Side-chain replacements in a minibinder against shikimate kinase

The target was shikimate kinase from Paraburkholderia.

Target sequence: MNARRVVVTDVGELAEALRPVAGGLITFDGCDGAGKTTLALKLSEALGHEVVDVDKHLNRQMGEYVKAIRLSELASDVESAFARSPVVLLSGICMRQVLVAINRIATVAVYVQRNTPMGLAGDSDFIDVESGLEASKDVLSFFTELDREVYAYHRAYRPRENADIVFTRIAH

Starting binder sequence: SEEAREVSREVRIIGRAFVRRARVATNREESERVIRELLERLKELARFYPGSADALETLMDAIEASGSSEEPFEALKAFLDAQ

In silico complex, binder last:
Amino acid sequence: MNARRVVVTDVGELAEALRPVAGGLITFDGCDGAGKTTLALKLSEALGHEVVDVDKHLNRQMGEYVKAIRLSELASDVESAFARSPVVLLSGICMRQVLVAINRIATVAVYVQRNTPMGLAGDSDFIDVESGLEASKDVLSFFTELDREVYAYHRAYRPRENADIVFTRIAH
Amino acid sequence: SEEAREVSREVRIIGRAFVRRARVATNREESERVIRELLERLKELARFYPGSADALETLMDAIEASGSSEEPFEALKAFLDAQ
């Protein structure tokens, strides 16, 4: 069994899986709209850890998410959070790329996956490309510039395959 | 607006799912089922976002009036272009 991938569907179960973590970063990665920040905040309430949201350090430009991050501000916020808490919860898009940019590593990498009753969420196209299954031209035509960046990120970093924990949720 | 942005994101997710499922449908019954599910998802979305309900109803009407599976794809694209 690959020790890197445990699938969890319940916030309480995730909180108990993370409770033994004594220090370091717990990261929440996944597609835009997957519910990463909401999940991090719920876990902060349950576990008492500080939360840093990458999106609060954006220079609000379309289509170049990682380049739009005020990296010095983010790095400083993470360092300040560690001064207050031995464990810090970090949520954002393209998380593995962000971590390289701020010279940090995840102690636990959580990938947040959104499933729908229709069976195929936007996450499916991004997850599939990690194993080389490219989206069709018609599917790609629905992508925003942000979606194209996140898609390329999934192809390059394989954040779901390389996650320690996959948290899946059903959303409408 | 924030609601318009959220609605657009949800319609893009629905549209991608529709394209993937429509592409693998092997007969008319399967194709009609995919279209009915598309309409059901859009109807749910309209209930959740009342400020966008009129635009989503127009989209659903266009999809219901279509005679082929290609027309729902074009209607979805037109909706997103209008946002």
């Amino acid at each position: 069994m690959n020790a890197r991938r445990v699938v969890v569907t319940d916030v309480g179960e995730l909180a108990e899986a993370l409770r033994p973590v004594a220090g370091g970063l717990i990261t929440f990665d996944g597609c835009d709209g997957a519910g990463k920040t909401t999940l991090a905040l719920k876990l902060s309430e349950a576990l008492g850890h500080e939360v840093v949201d990458v999106d609060k350090h954006l220079n609000r430009q379309m289509g170049e998410y990682v380049k739009a991050i005020r990296l010095s501000e983010l790095a400083s916020d993470v360092e300040s959070a560690f001064a207050r808490s031995p464990v810090v919860l970090l949520s954002g898009i393209c998380m593995r790329q962000v971590l390289v940019a701020i010279n940090r590593i995840a102690t636990v990498a959580v990938y947040v996956q959104r499933n729908t009753p229709m069976g195929l969420a936007g996450d499916s196209d991004f997850i599939d490309v990690e194993s080389g299954l490219e989206a069709s031209k018609d599917v790609l035509s629905f992508f925003t510039e942000l979606d194209r960046e996140v898609y390329a990120y999934h192809r390059a970093y394989r954040p779901r395959e390389n996650a320690d924990i996959v948290f899946t949720r059903i959303a409408h | 607006s924030e609601e318009a942005r959220e609605v657009s994101r949800e319609v893009r997710i629905i549209g991608r799912a529709f394209v993937r499922r429509a592409r693998v449908a092997t007969n008319r019954e399967e194709s009609e089922r995919v279209i009915r599910e598309l309409l059901e998802r859009l109807k749910e979305l309209a209930r959740f976002y009342p400020g966008s309900a009129d635009a989503l109803e127009t989209l659903m009407d266009a999809i219901e009036a279509s005679g082929s599976s290609e027309e729902p794809f074009e209607a979805l694209k037109a909706f997103l272009d209008a946002q």

All structures and outcomes described here were computed from models of the interface, and none was measured.

The first variant was I13F/R41H. In the starting binder, Ile13 lay against target Gly122, and Arg41 only grazed target Thr116, Met118 and His172. Carrying I13F/R41H, the binder probably bound about as well as the starting design, which remained the running best. Phe13 reached target Arg114 and Ala121 as well as Gly122, and His41 settled against the residues that arginine had grazed. Binder Arg16 exchanged its salt bridge with target Asp125 for one with Asp123, so gains and losses may have cancelled.

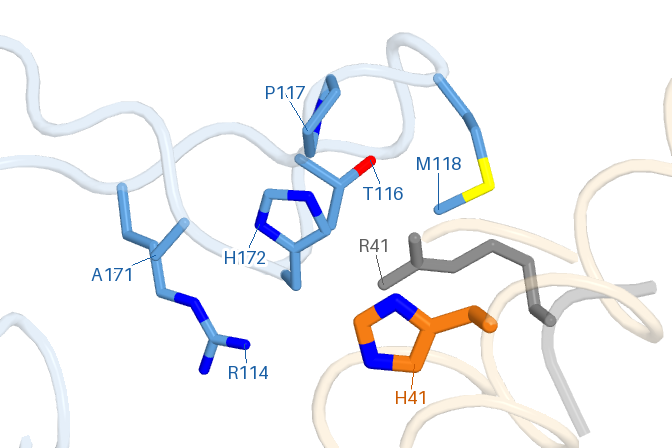
R41H is shown near target Thr116, Met118 and His172, with the old side chain gray, the new one orange and target residues blue. Throughout, dashed lines are the polar contacts of just the one model drawn; some don't hold up in repeat predictions, and the text doesn't count them.

In R9H/R16K, two binder arginines were replaced. Arg9 had touched target Gly33, close to the like charge of Arg114, while Arg16 had formed salt bridges with target Asp125 and Asp147 and rested on Val139, Phe142 and Phe143. R9H/R16K likely disfavored complex formation strongly. His9 made little contact. Lys16 kept the hydrophobic neighbors and Asp125 but lost Asp147, and binder Arg20 lost target Asp128. Lysine may have been a poor substitute for arginine's broad guanidinium group, although neither replacement was tried alone.

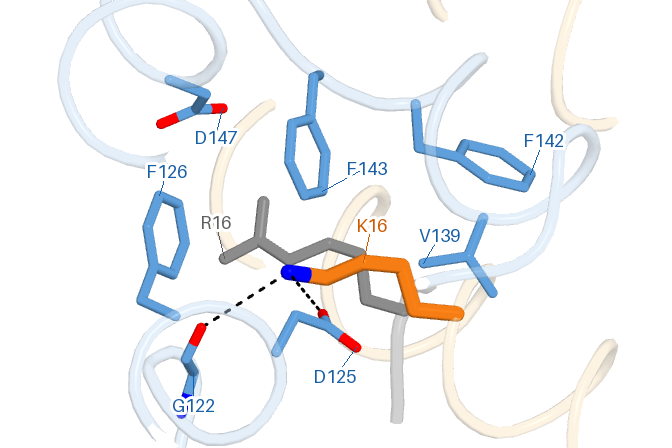
R16K is shown with target Asp125, Val139, Phe142, Phe143 and Asp147.

R12Q/A17L changed Arg12, which hydrogen-bonded to the backbone of target Phe142 and touched Thr144, and Ala17, which sat against target Leu120. Relative to the running best, the pair made a far poorer predicted binder. The variant could not be placed reliably on the target, leaving no contacts to interpret. Leucine may have crowded a space suited to alanine, or glutamine may have lacked arginine's reach.

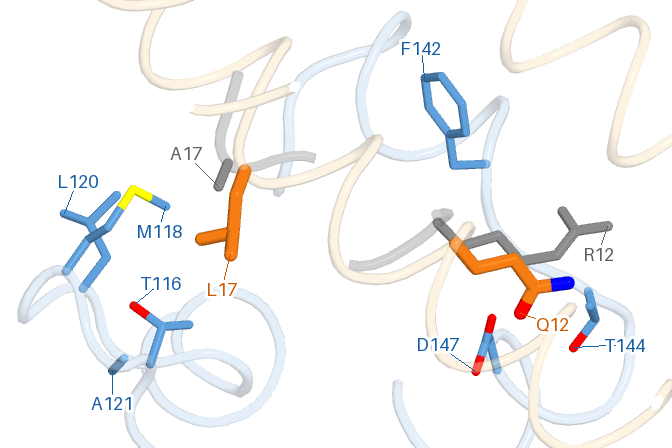
R12Q and A17L are shown with target Leu120, Phe142 and Thr144.

R16F/F73Y replaced Arg16, the partner of target Asp125 and Asp147, and Phe73, which leaned from the fourth helix onto target Asp138 and Phe142. In the prediction, R16F/F73Y appeared to impair binding severely. No dependable arrangement of the complex emerged. Phenylalanine cannot form the salt bridges of Arg16, a plausible cause, though the added hydroxyl at position 73 could also have mattered.

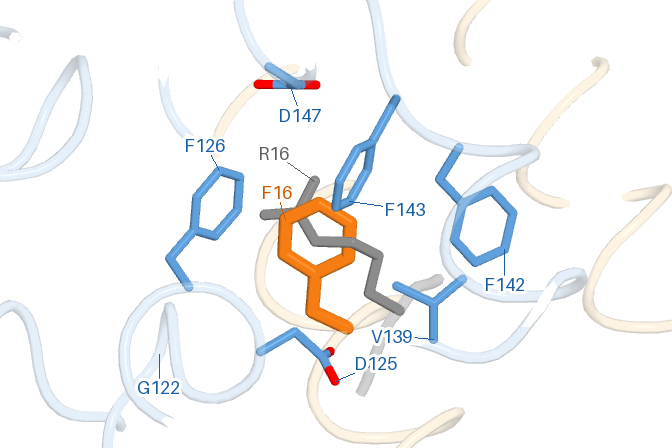
R16F is shown with target Asp125, Phe142 and Asp147.

R20V/L38R altered Arg20, which paired with target Asp125 and Asp128, and Leu38, which brushed target Met118 from the second helix. The replacements seemed to diminish predicted affinity sharply, and the binder's position became uncertain. Valine removed a charge facing an acidic patch, and arginine put a charge in a hydrophobic residue's place. Either could have been costly.

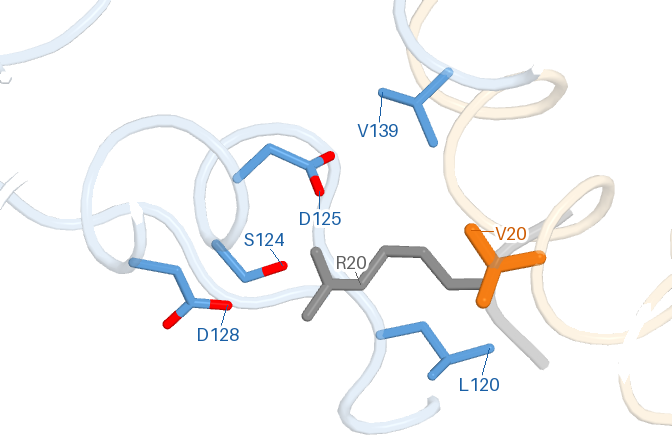
R20V is shown with target Ser124, Asp125 and Asp128.

R16A/L38W again changed Arg16, with its salt bridges and hydrophobic contacts, and Leu38, at the edge of target Met118. This variant showed much poorer predicted binding. The model gave no trustworthy complex. Alanine presumably gave up most of what Arg16 supplied, while the bulky tryptophan may have added strain.

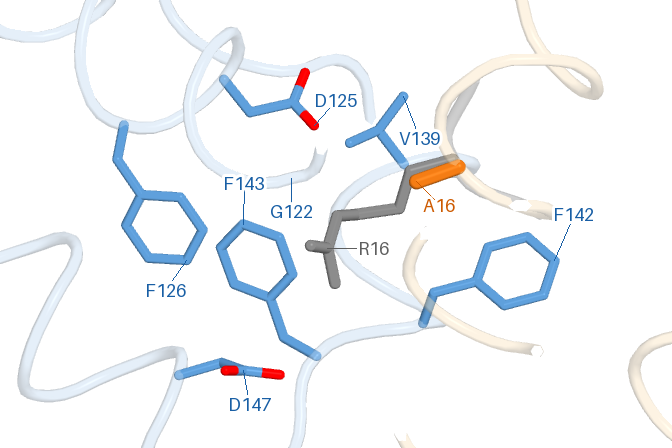
R16A is shown with the variant laid onto the earlier design's pose, near target Asp125, Phe142 and Asp147.

E10D/I13V shortened two side chains on the first helix. Glu10 had formed a salt bridge with target Arg114, and Ile13 had touched target Gly122. Carrying E10D/I13V, the binder was predicted to be stronger than the running best, and it took that place. Asp10 kept the salt bridge and added contact with target Thr116, while Val13 nestled against target Thr116, Leu120 and Gly122. Binder Arg9 left the like charge of target Arg114 and paired with Asp32, and binder Ile14 met target Met118. Together, the shorter side chains may have let the helix sit more snugly.

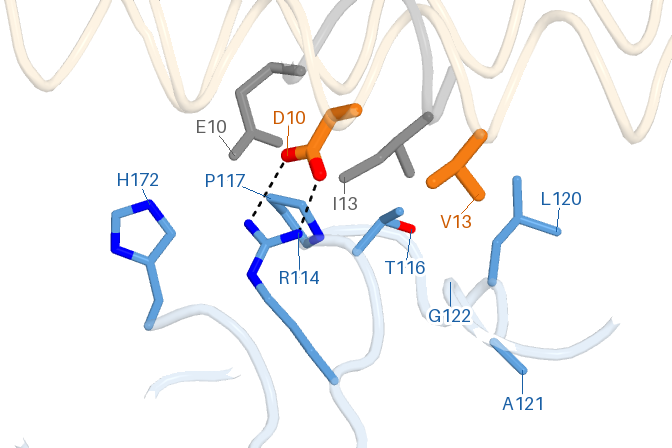
E10D and I13V are shown with target Arg114, Thr116, Leu120 and Gly122.

R41K/F73I was made on this new background, where Arg41 contacted target Met118 and Leu120, and Phe73 contacted target Asp138 and Phe142. The pair likely left complex formation essentially unaffected, and it was not kept. Lys41 held the same neighbors, and Ile73 retained only Phe142, while binder Arg23 gained a salt bridge with target Asp138. Both positions seemed to tolerate a side chain of similar character.

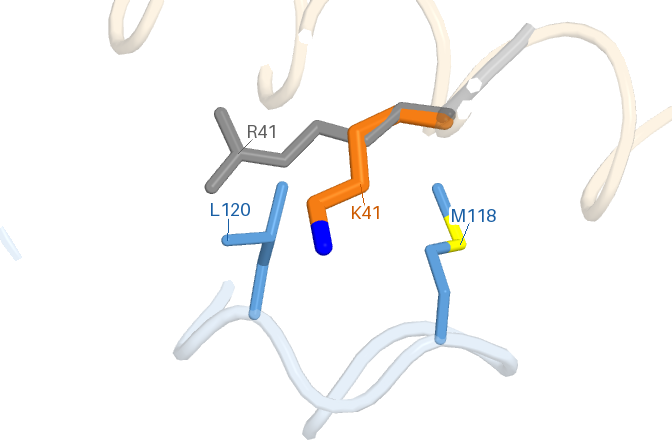
R41K is shown with target Met118 and Leu120.

R12N/L76F changed two binder residues around target Phe142: Arg12 hydrogen-bonded to its backbone, and Leu76 lay against it. Relative to the running best, R12N/L76F was expected to make a far poorer binder. Asn12 kept the hydrogen bond but lost target Thr144, and Phe76 still touched Phe142. Farther away, binder Ile14 and Arg41 both lost target Met118, although new contacts formed with target Arg114 and Pro117. The binder may have shifted, but the local contacts did not explain so large a loss.

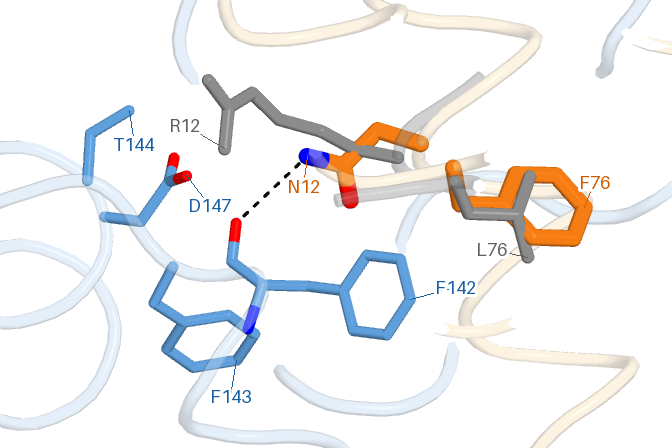
R12N and L76F are shown with target Phe142, Phe143 and Thr144.

R16H/R20A removed both arginines that paired with target Asp125, of which Arg16 also hydrogen-bonded to the backbone of target Gly122. The pair appeared to impair modelled binding greatly, and no reliable binding geometry was found. Histidine is shorter than arginine and mostly neutral, and alanine is uncharged, so the aspartate was probably left without a partner.

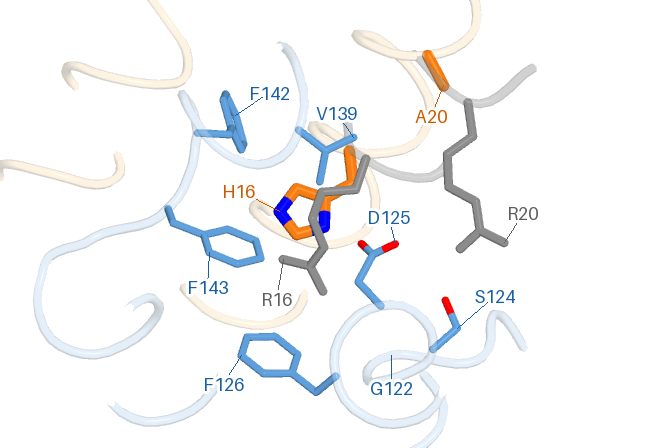
R16H and R20A are shown with target Gly122, Ser124 and Asp125.

D10K/K77Y replaced Asp10, the partner of target Arg114, and Lys77, which hydrogen-bonded to the backbone of target Ser141 and touched Phe142. It seemed to diminish computed affinity by a wide margin. The binder adopted a different pose, with Lys10 making no lasting contact and Tyr77 meeting target Arg114, Gly119, Leu120 and Asp123. Charge reversal beside Arg114 may have destabilized the original pose, as may the loss of Lys77.

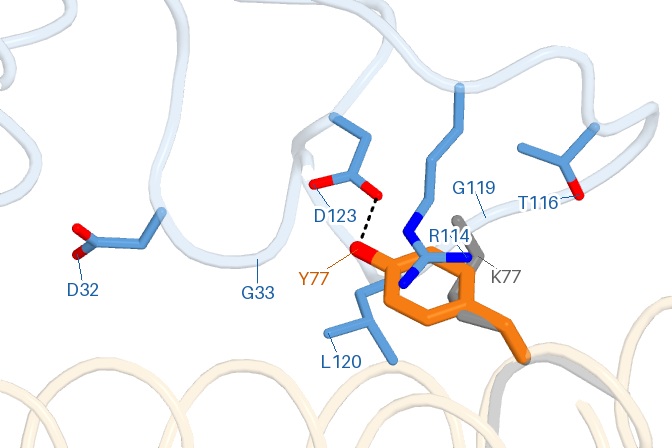
K77Y is shown with the old binder laid onto the new pose, near target Arg114, Gly119, Leu120 and Asp123.

R20I/L80I changed Arg20, bridged to target Asp125, and Leu80, another neighbor of target Phe142. The variant showed poorer predicted binding. Ile20 touched target Val139 in place of the salt bridge, and Ile80 stayed on Phe142. Polar contacts along the first helix rearranged, and binder Arg12 lost its hydrogen bond to Phe142. The missing charge at position 20 was a plausible cause, consistent with the valine and alanine variants, though none isolated it.

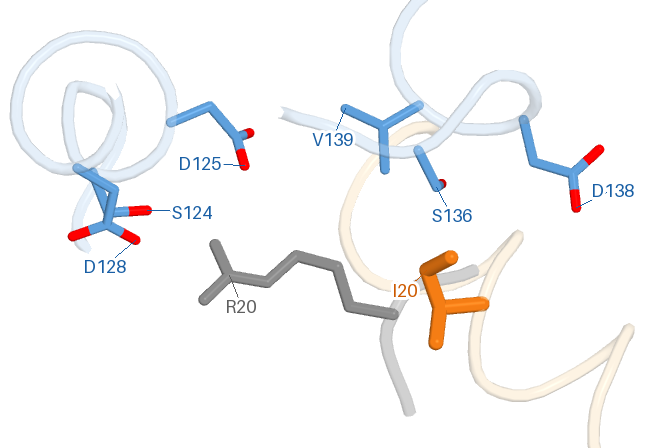
R20I is shown with target Asp125, Asp128 and Val139.

E70R/F73I lay on the fourth helix, where Glu70 had no persistent target contact and Phe73 touched target Asp138 and Phe142. The pair likely favored complex formation, and the variant became the running best. Arg70 formed a salt bridge with Asp138, and Ile73 stayed against Phe142. Since F73I had brought no gain alongside R41K, the new charge pair seemed the likelier source, although isoleucine may have made room for it.

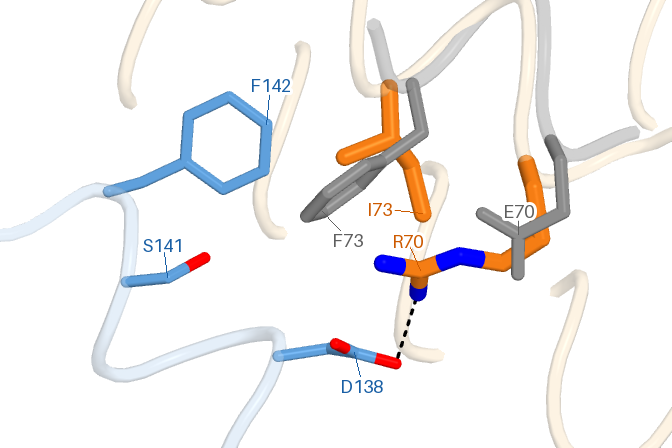
E70R and F73I are shown with target Asp138, Ser141 and Phe142.

E44Q/K77R altered Glu44, which rested on target Met118 from the second helix, and Lys77, which hydrogen-bonded to target Ser141 and touched Phe142. Relative to the running best, the pair made a poorer predicted binder. Gln44 kept its contact, but Arg77 lost the hydrogen bond and only skimmed its neighbors. The larger head group may have fitted badly, and a new hydrogen bond from binder Tyr49 to target Arg114 apparently did not compensate.

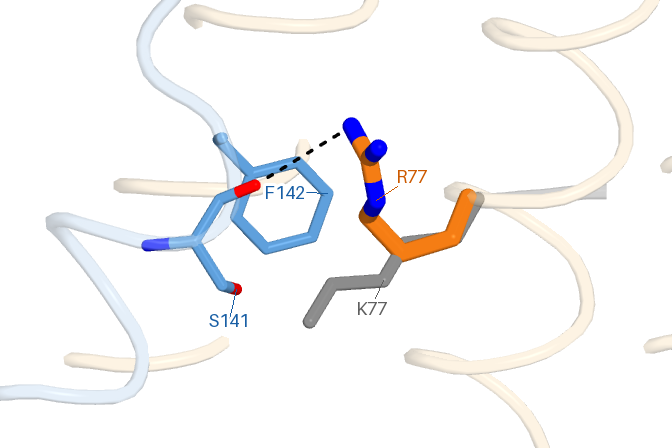
K77R is shown with target Ser141 and Phe142.

I14M/E44Q replaced Ile14 and Glu44, both in contact with target Met118. It appeared to impair predicted binding. Both new side chains still touched Met118, so the contacts offered no explanation. Methionine's flexibility could have been a cost, but so could E44Q, which this variant shared with the preceding one.

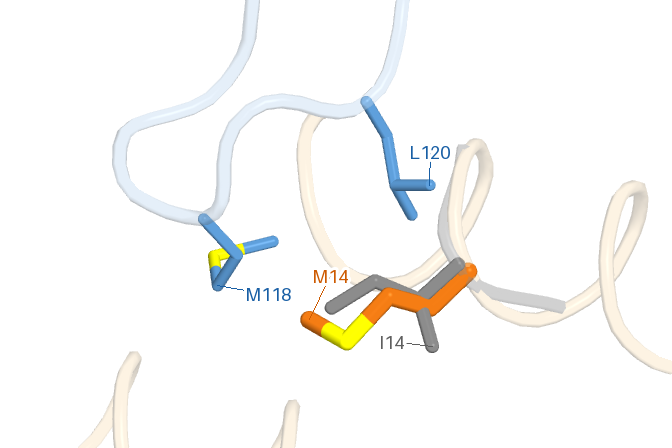
I14M is shown with target Met118 and Leu120.

The best design overall carried E10D/I13V/E70R/F73I. It was predicted to bind better than the starting design, and its interface was modelled with confidence.

Final binder sequence: SEEAREVSRDVRVIGRAFVRRARVATNREESERVIRELLERLKELARFYPGSADALETLMDAIEASGSSREPIEALKAFLDAQ

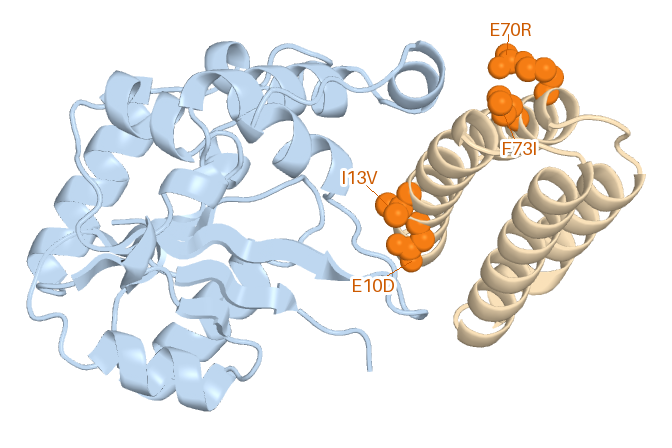
The final complex is shown with the target pale blue, the binder pale orange and the side chains that differ from the start as orange spheres.

The predictions favored a binder whose first helix matched the target's charges. Arginines at binder positions 16 and 20 faced target Asp125, binder Arg9 faced target Asp32, and an aspartate at position 10 faced target Arg114. On the fourth helix, Arg70 added a partner for target Asp138. Modest hydrophobic side chains at binder positions 13 and 14 suited the target loop from Thr116 to Gly122, which the second helix also covered through positions 41, 44, 45 and 48. Target Phe142 was surrounded by the binder's aliphatic Val19, Ile73, Leu76 and Leu80, with Arg12 and Lys77 supplying hydrogen bonds to it and to target Ser141, respectively.

Because replacements came in pairs, the cautions for single positions remain inferences. The predictions argued most consistently against replacing binder Arg16, even with lysine, and against losing Arg12, Arg20 or Lys77. They also disfavored variants with a positive charge at position 10 or extra bulk at positions 17 and 76.